Engineer: The site on bacterial peptidyl-tRNA hydrolase is a mostly helical surface where leucine and isoleucine side chains lie among acids, glutamines and a lysine. A binder has to cover the greasy part without leaving its polar neighbours stripped of water and short of partners.

The target sequence is: MHWEERVSQETSVQDRAYKQVIVMRHDLKMRRGKQIAQGAHASMAFLASRLKVSGRVSMNEFDEAAQAWLSGGFAKICCRVDSEDELLAIRDLATQQGLEVHLITDSGKTEFHGVATNTCLAIGPDESFKIDTITGKLKLL

The starting minibinder, 94 residues long, is: EFERAKRTVADVLARVGGFSKEEAQRALALMKALAPEWARKHANYPEDPKRAGLPVSLEVHQDIAQLIISIRVAKIKAERAIRQHDAAALGLPQ

In silico complex, binder last:
């Protein structure tokens, strides 16, 4: 039906305007619950890191894109990579482009034989088109 | 230029596991030279290519990003290969 397609398209456009992207290492074969916890860690990091440093976070610390994301649909997209090398390369490129990036390193206590392991990262929140230039061809998780 | 860089990086990625230390060092130097060149091209790609006289193509911008990612992966692998050769020369495990 035409109106259902229009409503879906409008929602998709809003979701596409601003987003946060989580890039997860699929090669690590983490259990579903661990992946969720790691992704949650990544998603919260831009807020948590600021809160840890200053004891507070206010909306006007963020640019217009981040404020719009926080106030709007709060869209998150999860992508996957198949190696640490790919994960780190994406971190480096996103950082070079000036995007908010947070790499998550798991201590390894429960699943990686005690070895600290880079598991995922978050890019943004920011305008979707900026993030898409980096992650748009990655497979979805 | 793009296709030549793509082929060059793909060749390094396919072969780096068998590189000598000297080959890995040359590959690393090449990746270090390519990375800023393509990063600049990616950063300068216009948001509205029609106004800049370029074909409208988010796909081209994404393809440049994928090339940059592969350059960085090749750089990392070349660095690892050098470290492995250095460790082997000292009798250290890797």
């Amino acid at each position: 039906m035409h109106w259902e397609e229009r409503v879906s398209q409008e929602t998709s456009v809003q979701d596409r305007a601003y987003k946060q992207v989580i890039v997860m290492r699929h090669d690590l074969k983490m259990r579903r619950g661990k992946q969720i916890a790691q992704g949650a860690h990544a998603s919260m990091a831009f807020l948590a890191s600021r809160l840890k440093v200053s004891g507070r976070v206010s909306m006007n610390e963020f640019d217009e894109a981040a404020q719009a994301w926080l106030s709007g649909g709060f869209a998150k997209i999860c992508c996957r990579v198949d190696s640490e090398d790919e994960l780190l390369a994406i971190r480096d490129l996103a950082t070079q482009q000036g995007l908010e990036v947070h790499l998550i390193t798991d201590s390894g206590k429960t699943e990686f034989h005690g070895v600290a392991t880079n598991t995922c990262l978050a890019i943004g929140p920011d305008e979707s088109f900026k993030i898409d230039t980096i992650t748009g061809k990655l497979k979805l998780l | 230029e793009f296709e030549r860089a793509k082929r060059t990086v793909a060749d390094v990625l396919a072969r780096v596991g068998g590189f000598s230390k000297e080959e890995a060092q040359r590959a690393l130097a090449l990746m270090k030279a390519l990375a800023p060149e393509w990063a600049r091209k990616h950063a300068n790609y216009p948001e509205d290519p029609k106004r800049a006289g370029l074909p409208v193509s988010l796909e081209v911008h994404q393809d440049i990003a994928q090339l940059i990612i592969s350059i960085r992966v090749a750089k990392i692998k070349a660095e690892r290969a050098i470290r492995q050769h250095d460790a082997a020369a000292l009798g250290l495990p890797q």

How do they meet?

Analyst: Every structure and outcome here is a computed view of the interface, with no laboratory measurement behind it. Binder helix 3 supplies most of the contact. Its I68 and I69 lie against target L93, its K77 and R80 form salt bridges with target D85, and its E59 and D63 pair with target K137. Helix 2 adds contacts with target Q97 and F129.

Engineer: All mutations are in the binder, and each step builds on the current lead, initially the starting design. Does the R72->V variant retain less predicted affinity than that design?

Analyst: Yes, it is predicted to retain far less. On helix 3, R72 lies along target A89 and D92 and hydrogen-bonds to target Q96. With valine, the binder cannot be placed reliably. A short, branched side chain probably lacks the reach, and it has no donor for that bond.

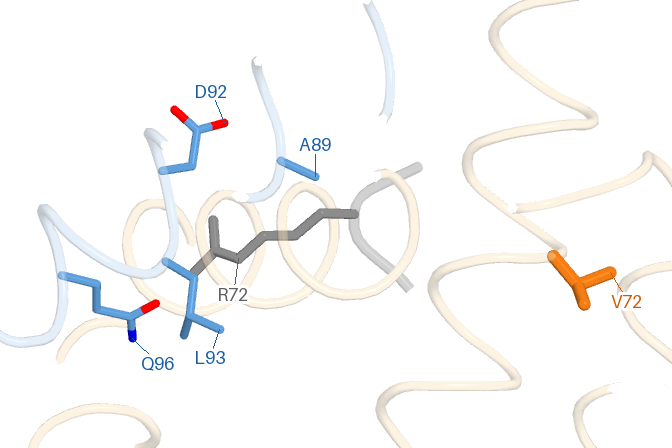
R72->V is overlaid on the earlier pose near target A89, D92, L93 and Q96, with the old side chain gray, the new one orange and target residues blue. Throughout, dashed lines are the polar contacts of just the one model drawn; the text follows the consensus of the predictions, so the two can differ.

Engineer: Characterise the predicted binding outcome of A35->I.

Analyst: Impaired binding is predicted, so alanine stays. A35, on helix 2, has no consistent contact with the target, and the variant's placement is uncertain. The contacts do not explain this loss.

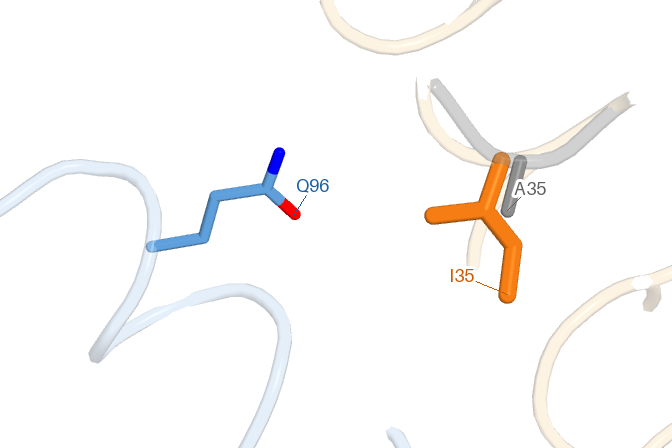
A35->I is overlaid on the earlier pose beside target Q96.

Engineer: If A39->T + I68->A went into the binder, would the complex be more or less stable?

Analyst: Far more stable, as modelled, and this becomes the current lead. On helix 2, A39 only grazes target Q96 and Q97, whereas T39 makes a backbone hydrogen bond with Q97. On helix 3, the smaller A68 still rests against target L93. Binder R72 now meets L93 too, and binder H42 gains a hydrogen bond to target T133. The helices may be seating more closely, but neither mutation can take the credit alone.

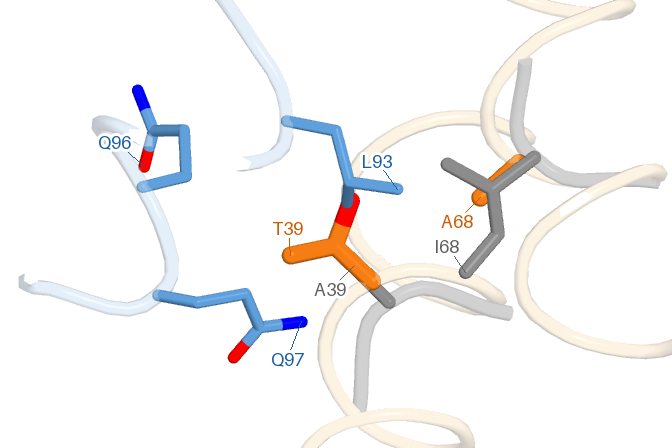
A39->T + I68->A is shown with target L93, Q96 and Q97.

Engineer: Does the E59->Q variant retain less affinity than the current lead?

Analyst: Yes, its expected affinity is much lower. In this lead, E59 on helix 3 only brushes target K137. Q59 holds no steady contact, and the binder adopts a different pose. The negative charge may help orient the binder toward the lysine even without a close salt bridge.

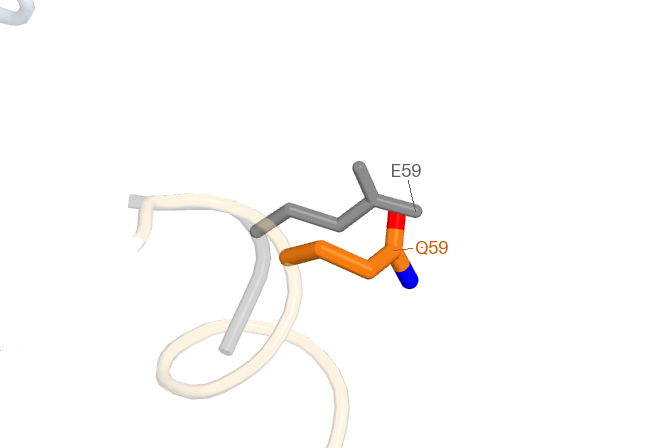
E59->Q is shown with the old binder overlaid on the new pose and no target residue near enough to draw.

Engineer: What is the binding outcome of E59->K?

Analyst: Severely impaired binding is predicted. The light contact with target K137 gives way to a complex with no dependable arrangement. Lysine could repel K137, but since neutral glutamine also fares badly, losing the acid is the simpler shared explanation.

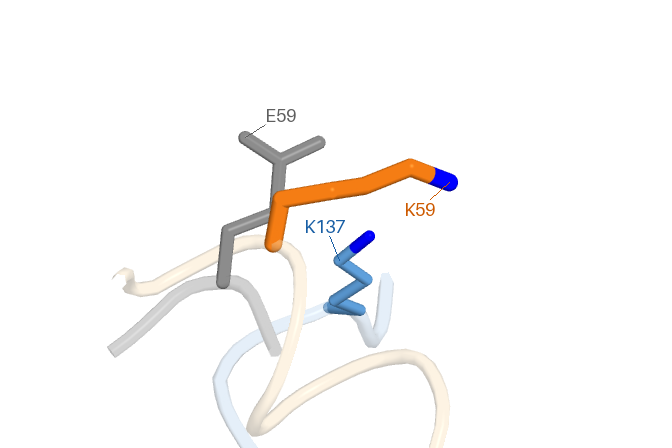
E59->K is overlaid on the earlier pose beside target K137.

Engineer: With K77->H, would the complex be more or less stable?

Analyst: Much less stable, by prediction. K77 on helix 3 lies against target D85 and forms a salt bridge with it, while the histidine variant has no well-defined pose. Histidine is shorter and mostly uncharged at neutral pH, so it is probably a poor partner for that carboxylate.

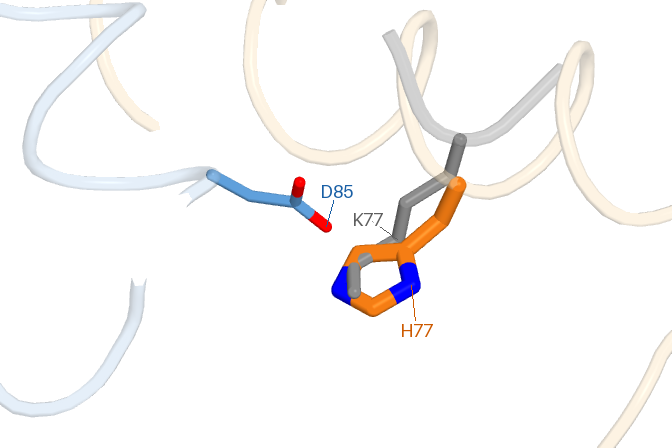
K77->H is shown with target D85.

Engineer: Does Q62->N + A68->L leave less affinity than the current lead has?

Analyst: Yes, far less is predicted. On helix 3, Q62 hydrogen-bonds to the backbone of target D132 and touches target T133 and K137, while A68 sits against target L93. The variant cannot be positioned with confidence. Asparagine may fall short of the backbone, or leucine may crowd L93, but this step cannot separate the two.

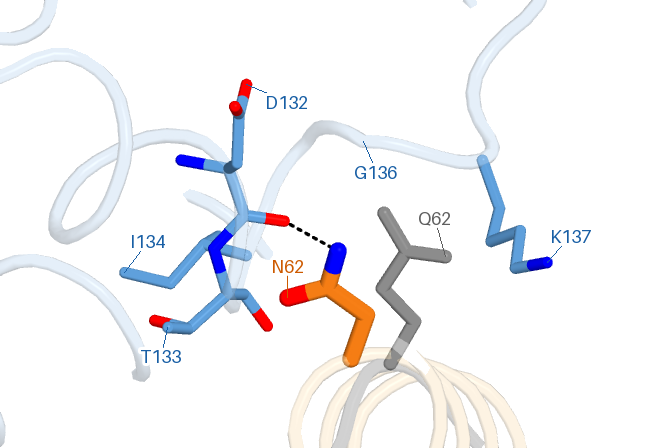
Q62->N is shown with target D132, T133, I134, G136 and K137.

Engineer: Characterise the binding outcome of T39->N.

Analyst: Modelled binding is greatly impaired. T39's backbone hydrogen bond with target Q97 is replaced by N39 touching and hydrogen-bonding to target Q96. Binder R72 also leaves target L93 and gains a salt bridge with target D92. These new polar contacts apparently do not repay what is lost, perhaps because exposed ones must compete with water.

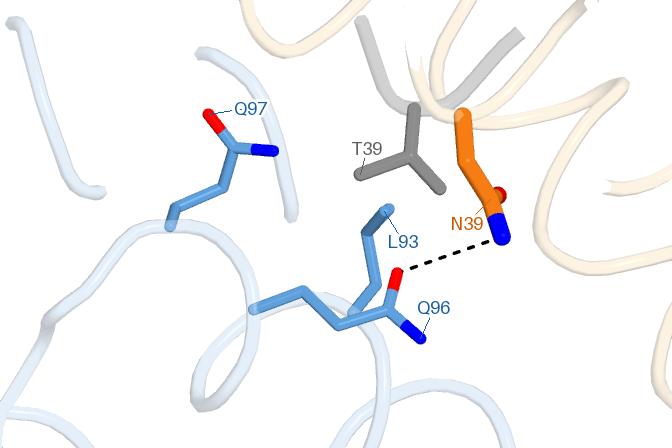
T39->N is shown with target L93, Q96 and Q97.

Engineer: If E59->Y + I69->F went in, would the complex gain or lose stability?

Analyst: It is expected to lose a great deal. In the lead, E59 skims target K137, and I69 nestles against target I90 and L93. No reliable pose emerges with the two aromatics on helix 3. Phenylalanine may be too bulky for that patch, though removing the acid at 59 could account for the loss by itself.

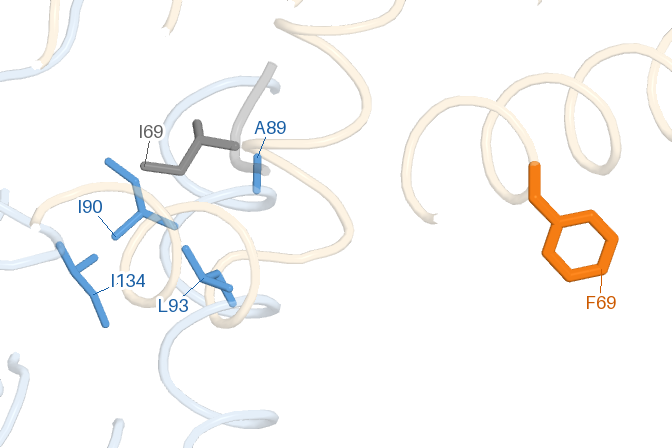
I69->F is overlaid on the earlier pose among target A89, I90, L93 and I134.

Engineer: Does the I69->T + V73->R variant retain less affinity than the current lead?

Analyst: Yes, its computed affinity is far lower, and its placement is unresolved. Threonine puts a smaller, polar group where I69 covers target I90 and L93. A helical turn along, V73 lies against target D85 and E86. Arginine might seem suited to those acids, but any attraction fails to rescue the pair, and either mutation could be responsible.

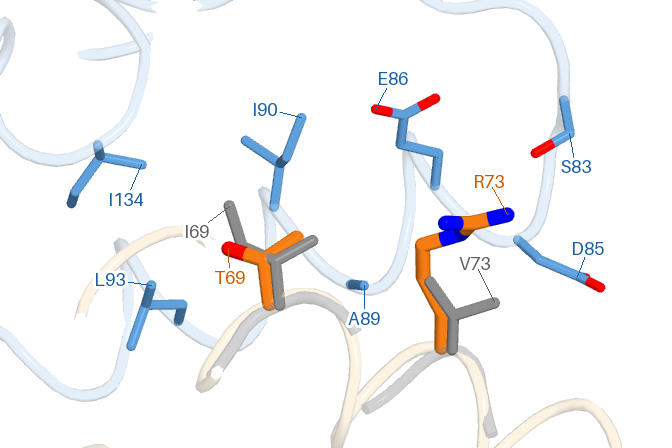
I69->T + V73->R is overlaid on the earlier pose with target S83, D85, E86, A89, I90, L93 and I134.

Engineer: How does binding fare with T39->S + R72->Y?

Analyst: It is heavily impaired in the prediction. The lead has T39 bonded to target Q97 and R72 stretched over target A89 and L93, while the variant has no trustworthy pose. Serine drops a methyl group, and tyrosine replaces a flexible cation with a rigid ring. The result fits the earlier sensitivity at 72, without isolating it.

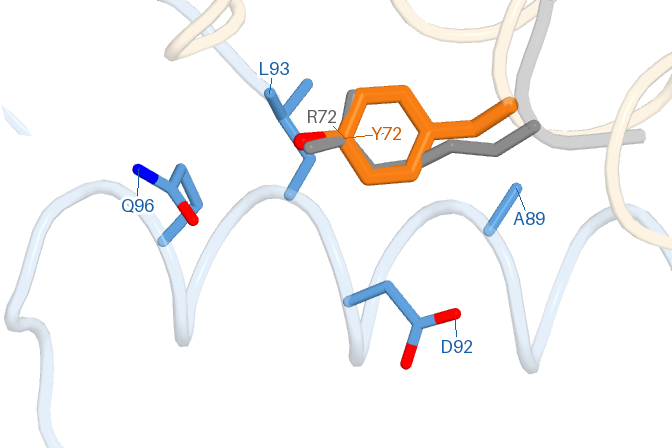
R72->Y is shown with target A89, D92, L93 and Q96.

Engineer: Would A65->G make the complex more or less stable?

Analyst: Far more stable, as predicted, making this the current lead. On helix 3, A65 lightly touches target L93, T133 and I134, and G65 still grazes the first two. The gains are nearby: binder H42 now rests on target T133 and hydrogen-bonds to its backbone, and binder I69 reaches target I134, although binder Q62 loses contact with T133. Glycine usually costs helix stability, but here removing a methyl group may let the surfaces close together.

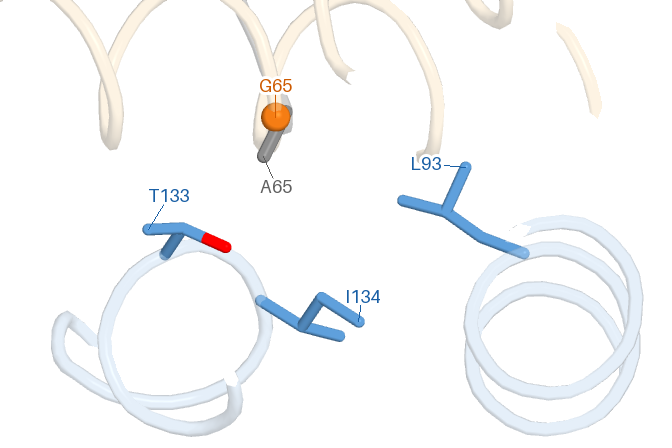
A65->G is shown with target L93, T133 and I134.

Engineer: On this new background, does E59->Q retain less affinity than the current lead?

Analyst: Yes, again far less is predicted. E59's glancing contact with target K137 disappears with glutamine, and the pose shifts. Because the two side chains are similar in size, the repeat points toward charge as the property that matters.

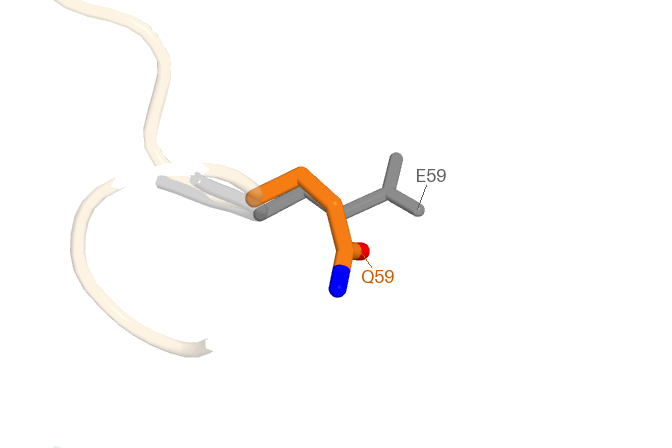
E59->Q is shown with the old binder superimposed on the new pose, without any target residue in drawing range.

Engineer: Characterise the binding outcome of P49->M.

Analyst: Improved binding is predicted, and M49 joins the current lead. Neither residue at this helix 2 position keeps a contact with the target, so the contacts offer no explanation. One possibility is that replacing proline, which lacks a backbone NH, suits the binder's own helix.

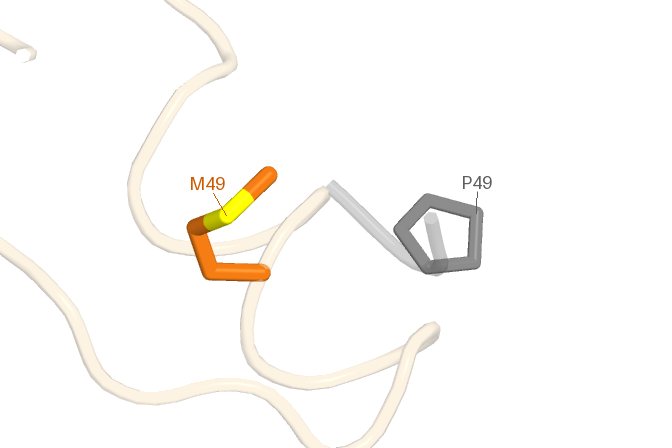
P49->M is shown with the old binder overlaid on the new pose and no target residue close enough to include.

Engineer: If Q66->T + V73->W went into the binder, would the complex be more or less stable?

Analyst: Much less stable in the modelling. On helix 3, Q66 hydrogen-bonds to the backbone of target I134 and leans on target K137, while V73 meets target D85 and E86. The variant finds no convincing pose. Threonine may be too short for that bond and tryptophan too large beside the acids, but their effects are entangled.

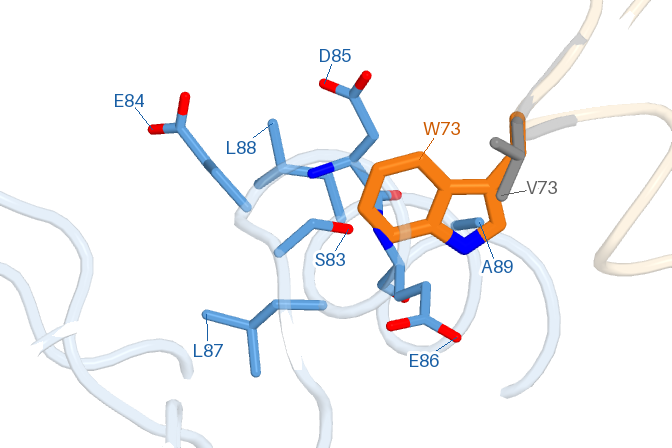
V73->W is overlaid on the earlier pose beside target residues S83 through A89.

Engineer: Does the I69->R variant hold less affinity than the current lead?

Analyst: Yes, it is expected to hold far less. I69 now fits against target I90, L93 and I134, and with arginine the binder has no clear placement. This mutation stands alone, and the likely cost is putting a charge into a hydrophobic patch while giving up isoleucine's fit.

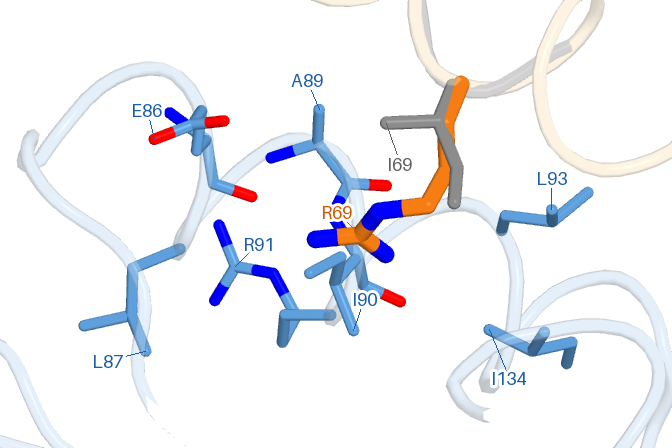
I69->R is overlaid on the earlier pose with target E86, L87, A89, I90, R91, L93 and I134.

Engineer: What is the binding outcome of H61->A?

Analyst: Predicted binding is about unchanged, and the lead keeps histidine. Either residue at this helix 3 position touches target T133. In the variant, binder V56 and L58 also meet target F129, and L58 meets target D132. The ring seems dispensable, or those contacts make up for it.

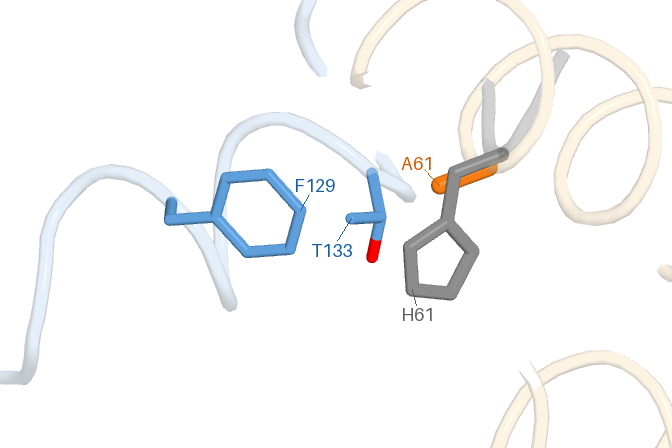
H61->A is shown with target F129 and T133.

Engineer: With H42->L, would the complex be more or less stable?

Analyst: About equally stable, as computed, so the lead stands. H42 on helix 2 hydrogen-bonds to target Q97 and T133 and touches both, along with target I134. L42 instead lies against target L93 and Q97. Binder I76 gains contact with target L88 and A89, while binder Q62 loses its bond to the backbone of target D132. Added hydrophobic contact may offset the lost hydrogen bonds.

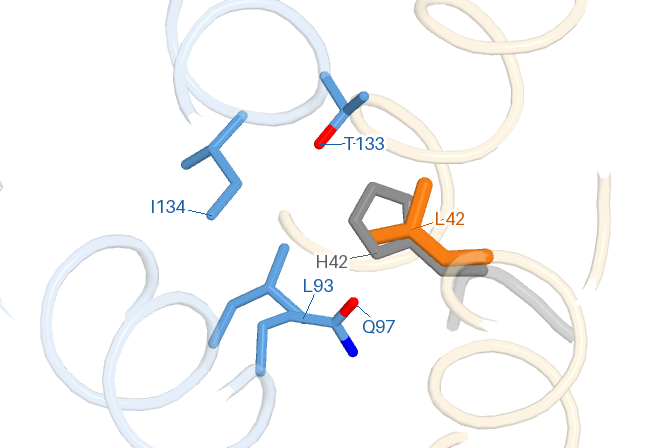
H42->L is shown with target L93, Q97, T133 and I134.

Engineer: Which design comes out best overall?

Analyst: The one carrying A39->T + P49->M + A65->G + I68->A. It is predicted to bind far better than the start, with a confidently modelled interface.

Its sequence is: EFERAKRTVADVLARVGGFSKEEAQRALALMKALAPEWTRKHANYPEDMKRAGLPVSLEVHQDIGQLAISIRVAKIKAERAIRQHDAAALGLPQ

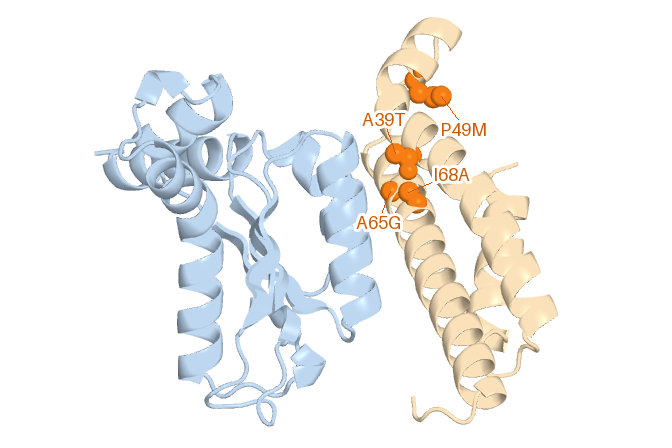
The whole final complex shows the target in pale blue and the binder in pale orange, with side chains that differ from the start as orange spheres.

Engineer: What does this target want from a binder?

Analyst: The predictions favor a helix with a compact hydrophobic centre. Binder I69 covers target I90, L93 and I134, with small residues nearby: glycine at 65 and alanine at 68, though the latter's gain is seen only together with T39. Position 72 suits arginine, which spans target A89 and L93 and bonds to target Q96.

Around that centre, they favor matched charges. Binder K77 and R80 face target D85, while binder D63 pairs with target K137, and an acid at binder position 59 matters despite its faint contact. Binder Q62 and Q66 reach the target backbone and binder V73 sits against the acids, although these three change only in paired mutations. On helix 2, threonine is preferred to asparagine at 39, and methionine to proline at 49. There is room for leucine at 42 or alanine at 61.

They disfavor arginine at 69, valine at 72, histidine at 77, isoleucine at 35, and neutralising or reversing the charge at 59. Aromatics at 69, 72 and 73 also warrant caution, as each appears only in a pair predicted to bind far worse.